Designing a nanobody against a Streptomyces DUF6907 protein

The target is a DUF6907 domain-containing protein from Streptomyces, or possibly one domain of it. The site is largely loops and strands, mixing acidic side chains with exposed aromatic ones.

Target: MSTPRTITIPTADHGDVQVTEPDWCTADHTGEAYREDIEHTGAETHLVVFTACHGPVRTLPIGFLWRPFSPTNNQIMATLLMADDWHELDPAALTRAADSLTGHATTLRVYARQLNELQAHGGENQ

Starting nanobody: QVQLVESGGGLVQPGGSLRLSCAASGFSVSKSNLYWVRQAPGKGPEWLSHMHYDGNIIKYTDSVKGRFTISRDNAKNTLYLQMNSLKPDDTAVYYCVAKPQSPSRPYYWGQGTQVTVSS

Co-folded model of the target and the binder:
Amino acid sequence: MSTPRTITIPTADHGDVQVTEPDWCTADHTGEAYREDIEHTGAETHLVVFTACHGPVRTLPIGFLWRPFSPTNNQIMATLLMADDWHELDPAALTRAADSLTGHATTLRVYARQLNELQAHGGENQ
Amino acid sequence: QVQLVESGGGLVQPGGSLRLSCAASGFSVSKSNLYWVRQAPGKGPEWLSHMHYDGNIIKYTDSVKGRFTISRDNAKNTLYLQMNSLKPDDTAVYYCVAKPQSPSRPYYWGQGTQVTVSS
Repeated sequence: MSTPRTITIPTADHGDVQVTEPDWCTADHTGEAYREDIEHTGAETHLVVFTACHGPVRTLPIGFLWRPFSPTNNQIMATLLMADDWHELDPAALTRAADSLTGHATTLRVYARQLNELQAHGGENQ
Repeated sequence: QVQLVESGGGLVQPGGSLRLSCAASGFSVSKSNLYWVRQAPGKGPEWLSHMHYDGNIIKYTDSVKGRFTISRDNAKNTLYLQMNSLKPDDTAVYYCVAKPQSPSRPYYWGQGTQVTVSS
């Protein structure tokens, strides 16, 4: 990782606060007003899934989040949006999520094989 | 369709009390950092009180400490400000403000309610 830079963020509760800006942060920091709310967010990566009726569907956004002055969690975390809610994941939890998704990808391939068989049999004259 | 709607403002004499309410929709107050901010004529915004979303960390600016109390009712999705011992200097438009704790969410502001303290 390249050397992070320091920026100044005006706050209502601590005046101007010097903050380490990690090189992955894409936030512009113009909307932060309280020191504990200062956050760094990175660019999101999405799973892209093609469907028959629509173009690509983007889902499961993943990115980094860091709130260095949070009173409850000041570590760099991953965020993953699932089931209409986001989840903060440490490295072990993110790895377990990856294992689960890999297993589900295997399941999708099993269903694809089964669907081929079902369509072949259901496609014959009754 | 985040919305915050303040109510309970009005005219009150010095030493009086008011209770402001802020009804929220489109997000959960229980998962948001919550604030009250006031703006007096010709002045910049003053951030009066702060409630962390876990409910255990509450802070006040010195000008209102001991006189104002922030609270919430998660079941009604509503934020409150109890204002006691009001002074003419408390005359301002009062805004409720919420910062949902999902990533990259902005501060959401209500429309404001006028509080006037005068004899």

All structures and binding outcomes here are predictions, with no experimental measurements behind them. Numbering runs sequentially along each chain, without an antibody scheme. Mutated residues belong to the binder, and the partners they touch belong to the target. The baseline is the best design so far.

1. Problem: His52 in CDR2 rests against Pro71 and Thr72, and Ser102 in CDR3 against Trp86. Does mutating both to Tyr outperform the baseline? Solution: No, it is predicted to underperform and is dropped. Tyr52 adds contact with Glu36 and a hydrogen bond to Ser70, while Tyr102 stays on Trp86. These contacts do not explain the loss.

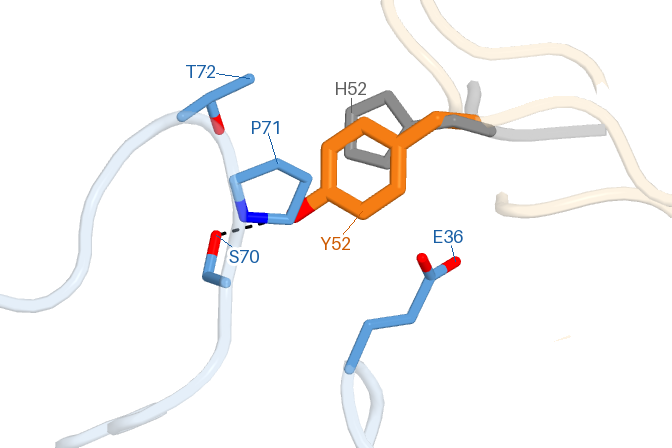
His52 to Tyr near target Glu36, Ser70, Pro71 and Thr72, with the old side chain gray, the new one orange and the target blue. Here and below, any dashes link polar atoms that lie close in one sampled model; the description keeps to bonds found in a majority of the models.

2. Problem: Lys99 in CDR3 touches Asp37 and forms a salt bridge with Glu39, close to the positive Arg67. Would Lys99 to Arg, with Ser102 to Tyr, help or hurt? Solution: It hurts predicted binding, and no reliable pose emerges. Arginine keeps the charge, but its broader tip may fit poorly beside Arg67.

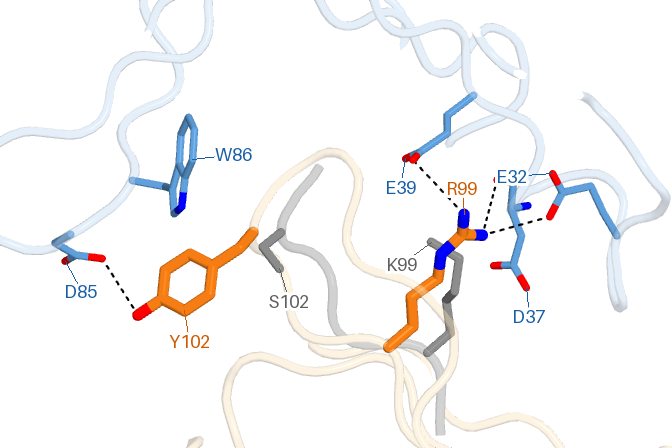
Lys99 to Arg and Ser102 to Tyr, with target Asp37, Glu39 and Trp86.

3. Problem: Tyr107 in CDR3 lies along Gly31, Glu32 and Ala33, hydrogen bonding to Asp37 and the Tyr34 backbone. How does Tyr107 to Asn, with Ser102 to Gln, stack up against the baseline? Solution: Behind it, by prediction. Gln102 still meets Trp86, but Asn107 reaches only Gly31 and the pose shifts. The short amide probably cannot replace a ring that spans this loop.

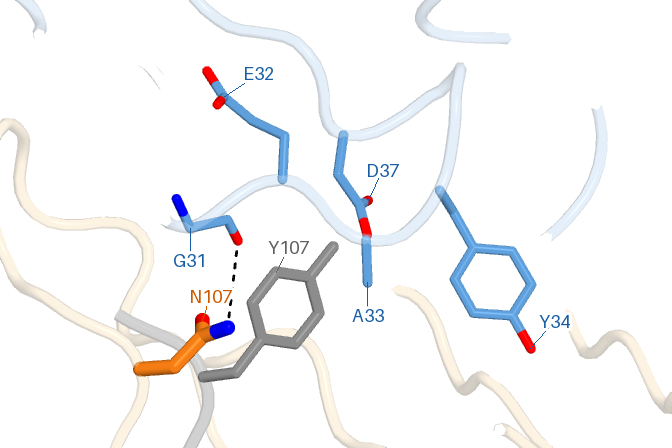
Tyr107 to Asn beside target Gly31 through Tyr34 and Asp37.

4. Problem: In CDR1, Asn33 hydrogen bonds to Glu36 and Asp37, while Tyr35 touches Tyr34 and bonds to Asp37. Arg105 in CDR3 only grazes Glu39. What's the verdict on Asn33 to Tyr, Tyr35 to Trp, Ser102 to Asp and Arg105 to His? Solution: Unfavorable, with far weaker predicted binding and no dependable pose. Larger rings may crowd Asp37, though no mutation is isolated.

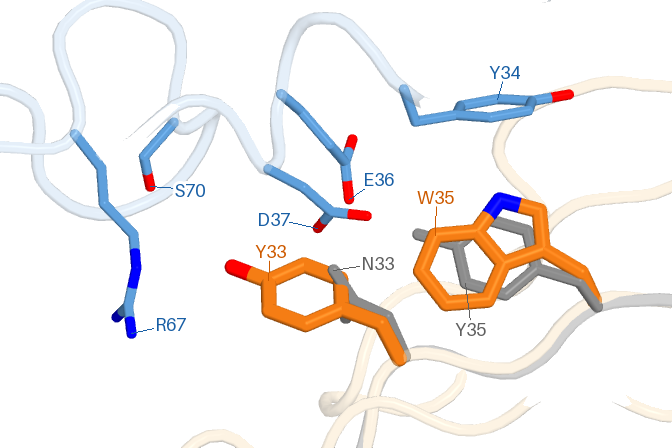
Asn33 to Tyr and Tyr35 to Trp, overlaid on the baseline pose near target Tyr34, Glu36 and Asp37.

5. Problem: Asn33 and Tyr107 both hydrogen bond to Asp37, and Ser102 touches Trp86. Do Asn33 to Trp, Ser102 to Pro and Tyr107 to Thr make the association less stable? Solution: Yes, it is predicted to be much less stable, with no convincing pose. The bonds to Asp37 are plausibly lost, and proline may also constrain CDR3.

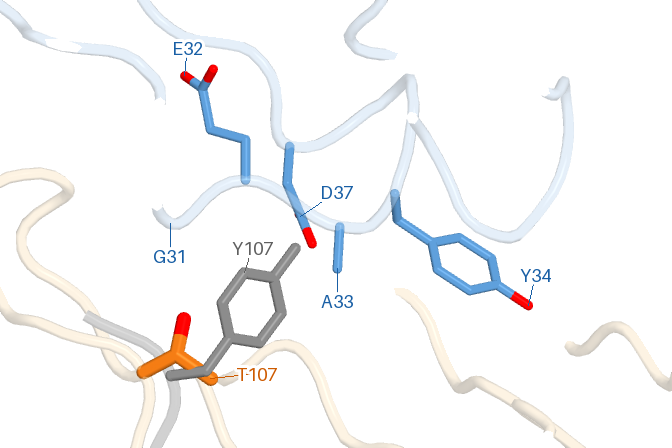
Tyr107 to Thr, overlaid on the baseline pose beside target Gly31 through Tyr34 and Asp37.

6. Problem: Asn56 in CDR2 has no steady partner. Ser102 touches Trp86, Pro103 touches Thr79 and Trp86, and Ser104 bonds to Glu39 and Thr41. Do Asn56 to Ser, Ser102 to Tyr, Pro103 to Arg and Ser104 to Asn outperform the baseline? Solution: Yes, in the prediction, and this variant becomes the baseline. Arg103 stretches across Thr41, Gly63 and Thr79, bonds to the Gly42 backbone and pairs with Glu44. Asn104 keeps the old bonds, Ser56 brushes Thr72, and binder Lys31 joins Tyr102 on Trp86. The new salt bridge is a plausible contributor, but the mutations share the credit.

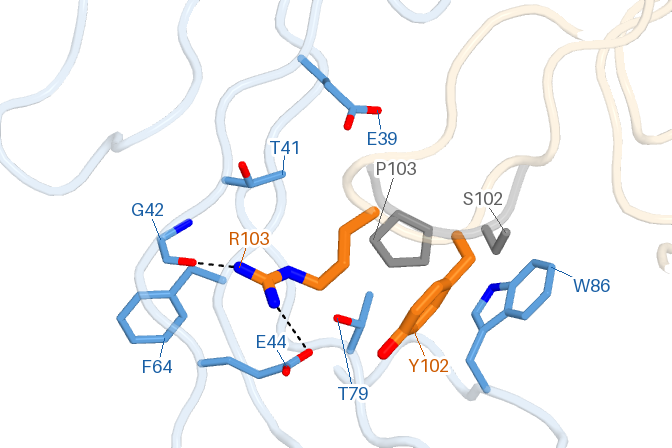
Pro103 to Arg and Ser102 to Tyr, with target Thr41, Gly42, Glu44, Thr79 and Trp86.

7. Problem: Ser28 in CDR1 lacks a steady partner. In CDR2, His50 touches Tyr34, His52 touches Pro71 and Thr72, and both hydrogen bond to Glu36. Would Ser28 to Thr, His50 to Met and His52 to Tyr help or hurt? Solution: They help predicted binding and are carried forward. Thr28 stays unengaged, Met50 lies against Tyr34 and Glu36, and Tyr52 bonds to Ser70. Binder Tyr53 and Asp54 gain Thr72, although Lys99 loses its salt bridge. Since Tyr52 also appears in variant 1, its value may depend on neighbors such as the flexible Met50.

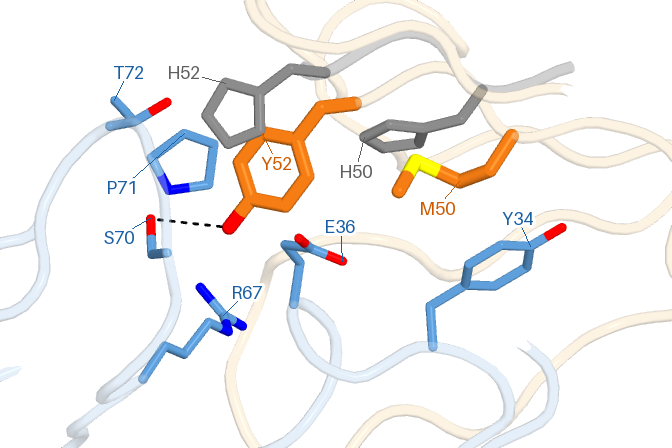
His50 to Met and His52 to Tyr, with target Tyr34, Glu36, Ser70 and Pro71.

8. Problem: Val29 in CDR1 makes no lasting target contact, and Ile57 in CDR2 sits against Glu36 and Pro71. How do Val29 to Phe and Ile57 to Leu stack up? Solution: Ahead in predicted binding, giving a new baseline. Leu57 keeps the same partners and Phe29 has none, but binder Thr28 and Lys31 gain contacts with Trp86. The benefit may be indirect, perhaps through the shape of CDR1.

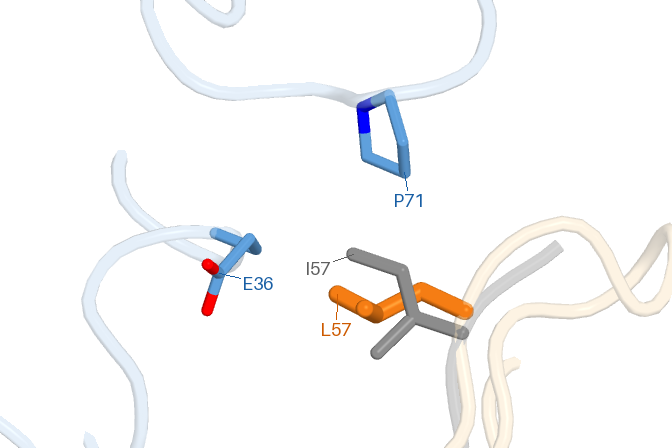
Ile57 to Leu beside target Glu36 and Pro71.

9. Problem: Met50 touches Tyr34, while Tyr52 covers Ser70 through Thr72 and bonds to Ser70 and the Glu36 backbone. What's the verdict on returning both to His? Solution: Unfavorable, with much weaker predicted binding. His50 keeps Tyr34 and His52 bonds to Glu36 and Thr72, but Ser70 is released and binder Tyr53 and Asp54 lose packing on Thr72. The Met and Tyr pair apparently seats CDR2 better.

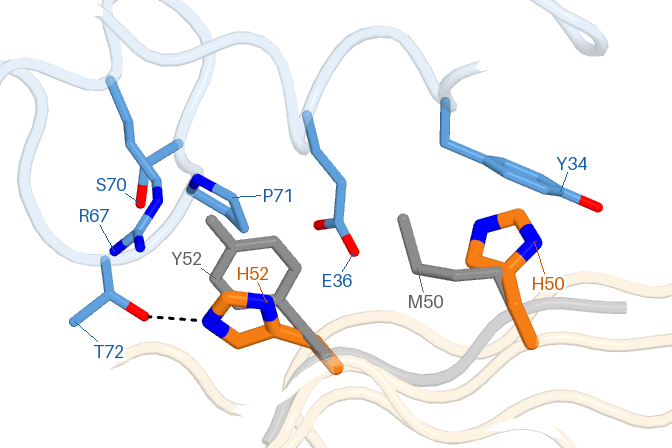
Met50 to His and Tyr52 to His, with target Tyr34, Glu36, Ser70, Pro71 and Thr72.

10. Problem: Lys31 pairs with Asp85 and holds Trp86, Tyr35 bonds to Asp37, and Tyr52 to Ser70. Tyr102 now touches Leu81 and Trp86 and bonds to Glu44. Do Lys31 to Arg, Tyr35 to Trp, Tyr52 to Gln and Tyr102 to Glu destabilize the association? Solution: Yes, greatly in the prediction, leaving no trustworthy pose. Repulsion between Glu102 and target Glu44 is one possible cause among several.

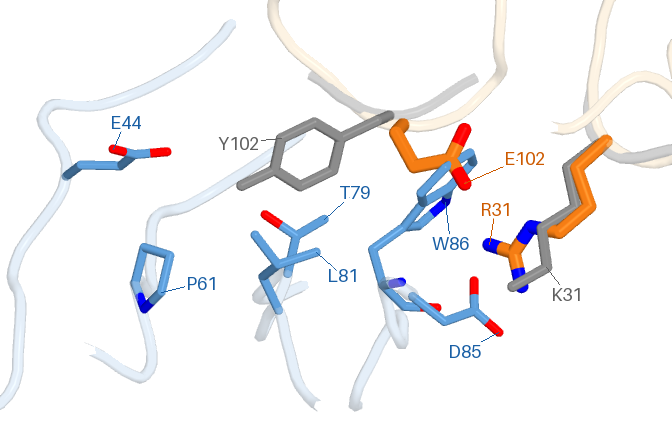
Tyr102 to Glu and Lys31 to Arg, overlaid on the baseline pose near target Glu44, Leu81, Asp85 and Trp86.

11. Problem: Met50 touches Tyr34, Ser56 bonds to Thr72, Gln101 lies against Arg67, and Tyr102 covers Leu81 and Trp86. Do Met50 to His, Ser56 to Asn, Gln101 to Leu and Tyr102 to Thr outperform the baseline? Solution: No, they are predicted to underperform badly, and the pose is uncertain. Lost packing in both CDR2 and CDR3 may be responsible.

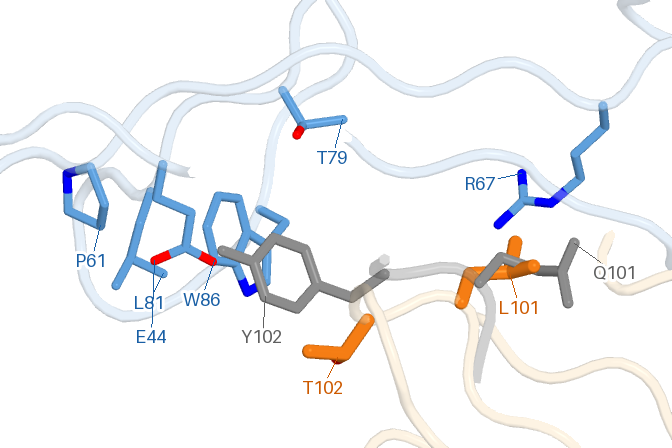
Tyr102 to Thr and Gln101 to Leu, with target Glu44, Arg67, Leu81 and Trp86.

12. Problem: Tyr52 bonds to Ser70 and Glu36, and Tyr102 to Glu44. Would Tyr52 to His and Tyr102 to Thr help or hurt? Solution: They hurt predicted binding severely. His52 retains Pro71 and Thr72 but neither old bond. Thr102 keeps Trp86 without reaching Leu81 or Glu44, and binder Lys31 loses its salt bridge. Both replacements seem too short to span their sites.

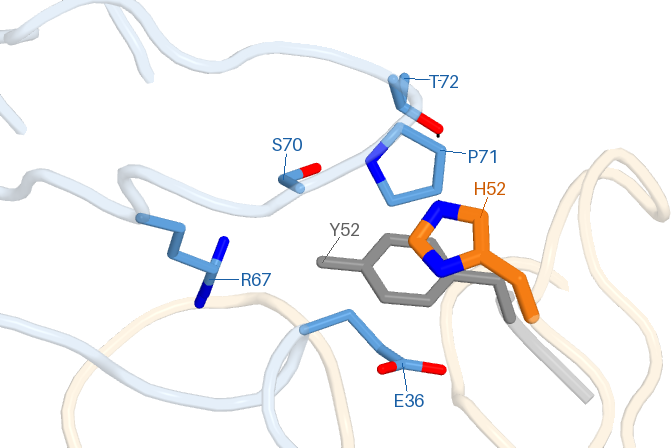
Tyr52 to His among target Glu36, Ser70, Pro71 and Thr72.

13. Problem: Asn33 bonds to Asp37, Tyr52 to Ser70, and both Tyr102 and Arg103 to Glu44. How do Asn33 to Arg, Tyr52 to His, Tyr102 to Ser and Arg103 to Pro stack up? Solution: Far behind in predicted binding, without a credible pose. Removing both partners of Glu44 is probably costly, and arginine may be too large at position 33.

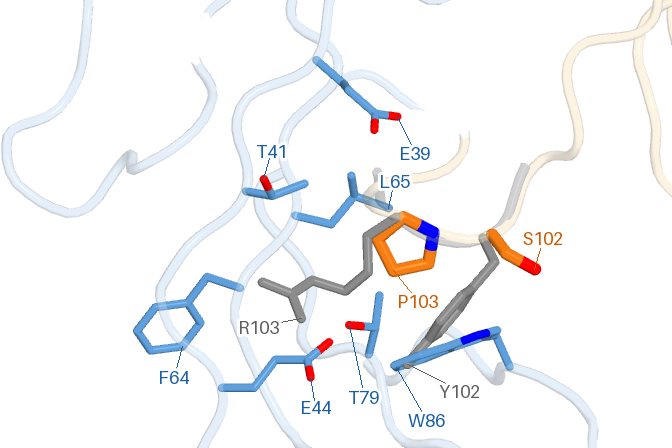
Arg103 to Pro and Tyr102 to Ser, with target Thr41, Glu44, Thr79 and Trp86.

14. Problem: Lys31 engages Asp85 and Trp86, while Tyr53 and Asp54 rest on Thr72. What's the verdict on Lys31 to Ala, Tyr53 to Arg and Asp54 to His? Solution: Unfavorable, with far weaker predicted binding. Ala31 and His54 have no steady partners. Arg53 pairs with Glu88 but sits near the like-charged Arg67, so its salt bridge seems poor compensation for the lost contacts.

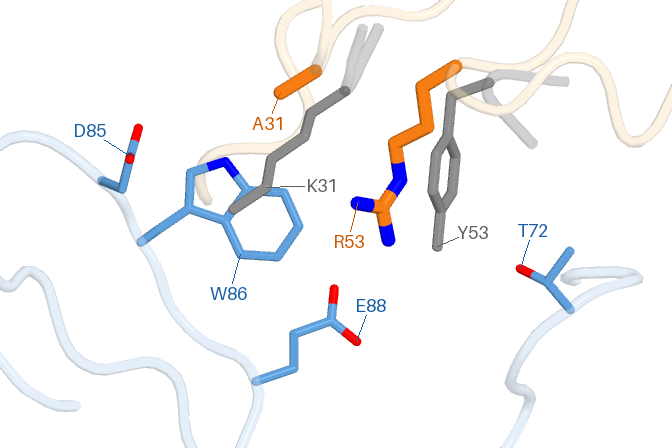
Tyr53 to Arg and Lys31 to Ala, with target Thr72, Asp85, Trp86 and Glu88.

15. Problem: Arg103 pairs with Glu44 and bonds to Gly42, while Tyr107 holds Ala33 and Asp37. Do Arg103 to Trp and Tyr107 to Ile make the association less stable? Solution: Yes, much less stable by prediction. Trp103 packs broadly and hydrogen bonds to Glu44 but carries no charge, and Ile107 merely skims Gly31. Losing the salt bridge and the tyrosine's bonds likely outweighs the new packing.

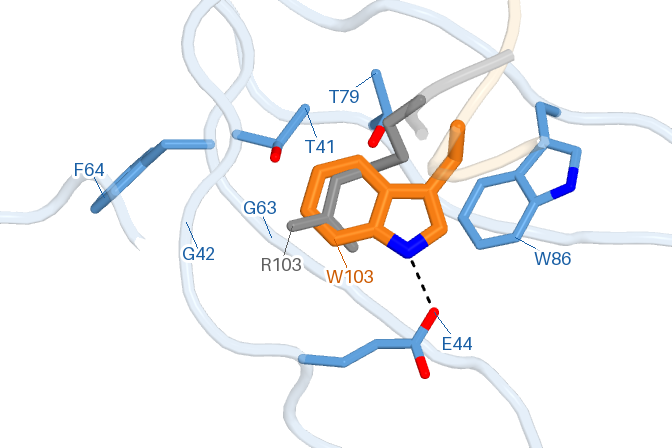
Arg103 to Trp, with target Thr41, Gly42, Glu44, Thr79 and Trp86.

The best design is variant 8, which also carries the mutations of variants 6 and 7. It is predicted to bind far better than the start, with a confidently modelled interface.

Final nanobody: QVQLVESGGGLVQPGGSLRLSCAASGFTFSKSNLYWVRQAPGKGPEWLSMMYYDGSLIKYTDSVKGRFTISRDNAKNTLYLQMNSLKPDDTAVYYCVAKPQYRNRPYYWGQGTQVTVSS

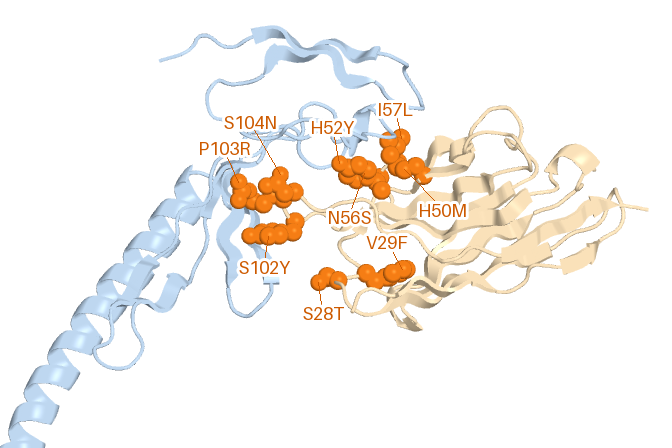
The final complex, with the target pale blue, the binder pale orange and side chains that differ from the start as orange spheres.

The predictions favor matching this target's acids with hydrogen bond donors and positive charges. Binder Asn33, Tyr35 and Tyr107 surround target Asp37, while binder Lys31, Lys59 and Arg103 pair with target Asp85, Glu36 and Glu44, respectively. Nonpolar surfaces call for packing: binder Trp47 and Met50 on target Tyr34, binder Tyr52 and Leu57 on target Pro71, and binder Tyr102 on target Leu81 and Trp86. The two tyrosines appear to pay off only in combination with other mutations.

With the caution that mutations always come in groups, the predictions argue against bulkier residues at binder positions 33 and 35, shortening Tyr52, Tyr102 or Tyr107, and removing the charge at 31 or 103. They also discourage an acid at binder position 102 and arginine at 53 or 99, close to target Arg67.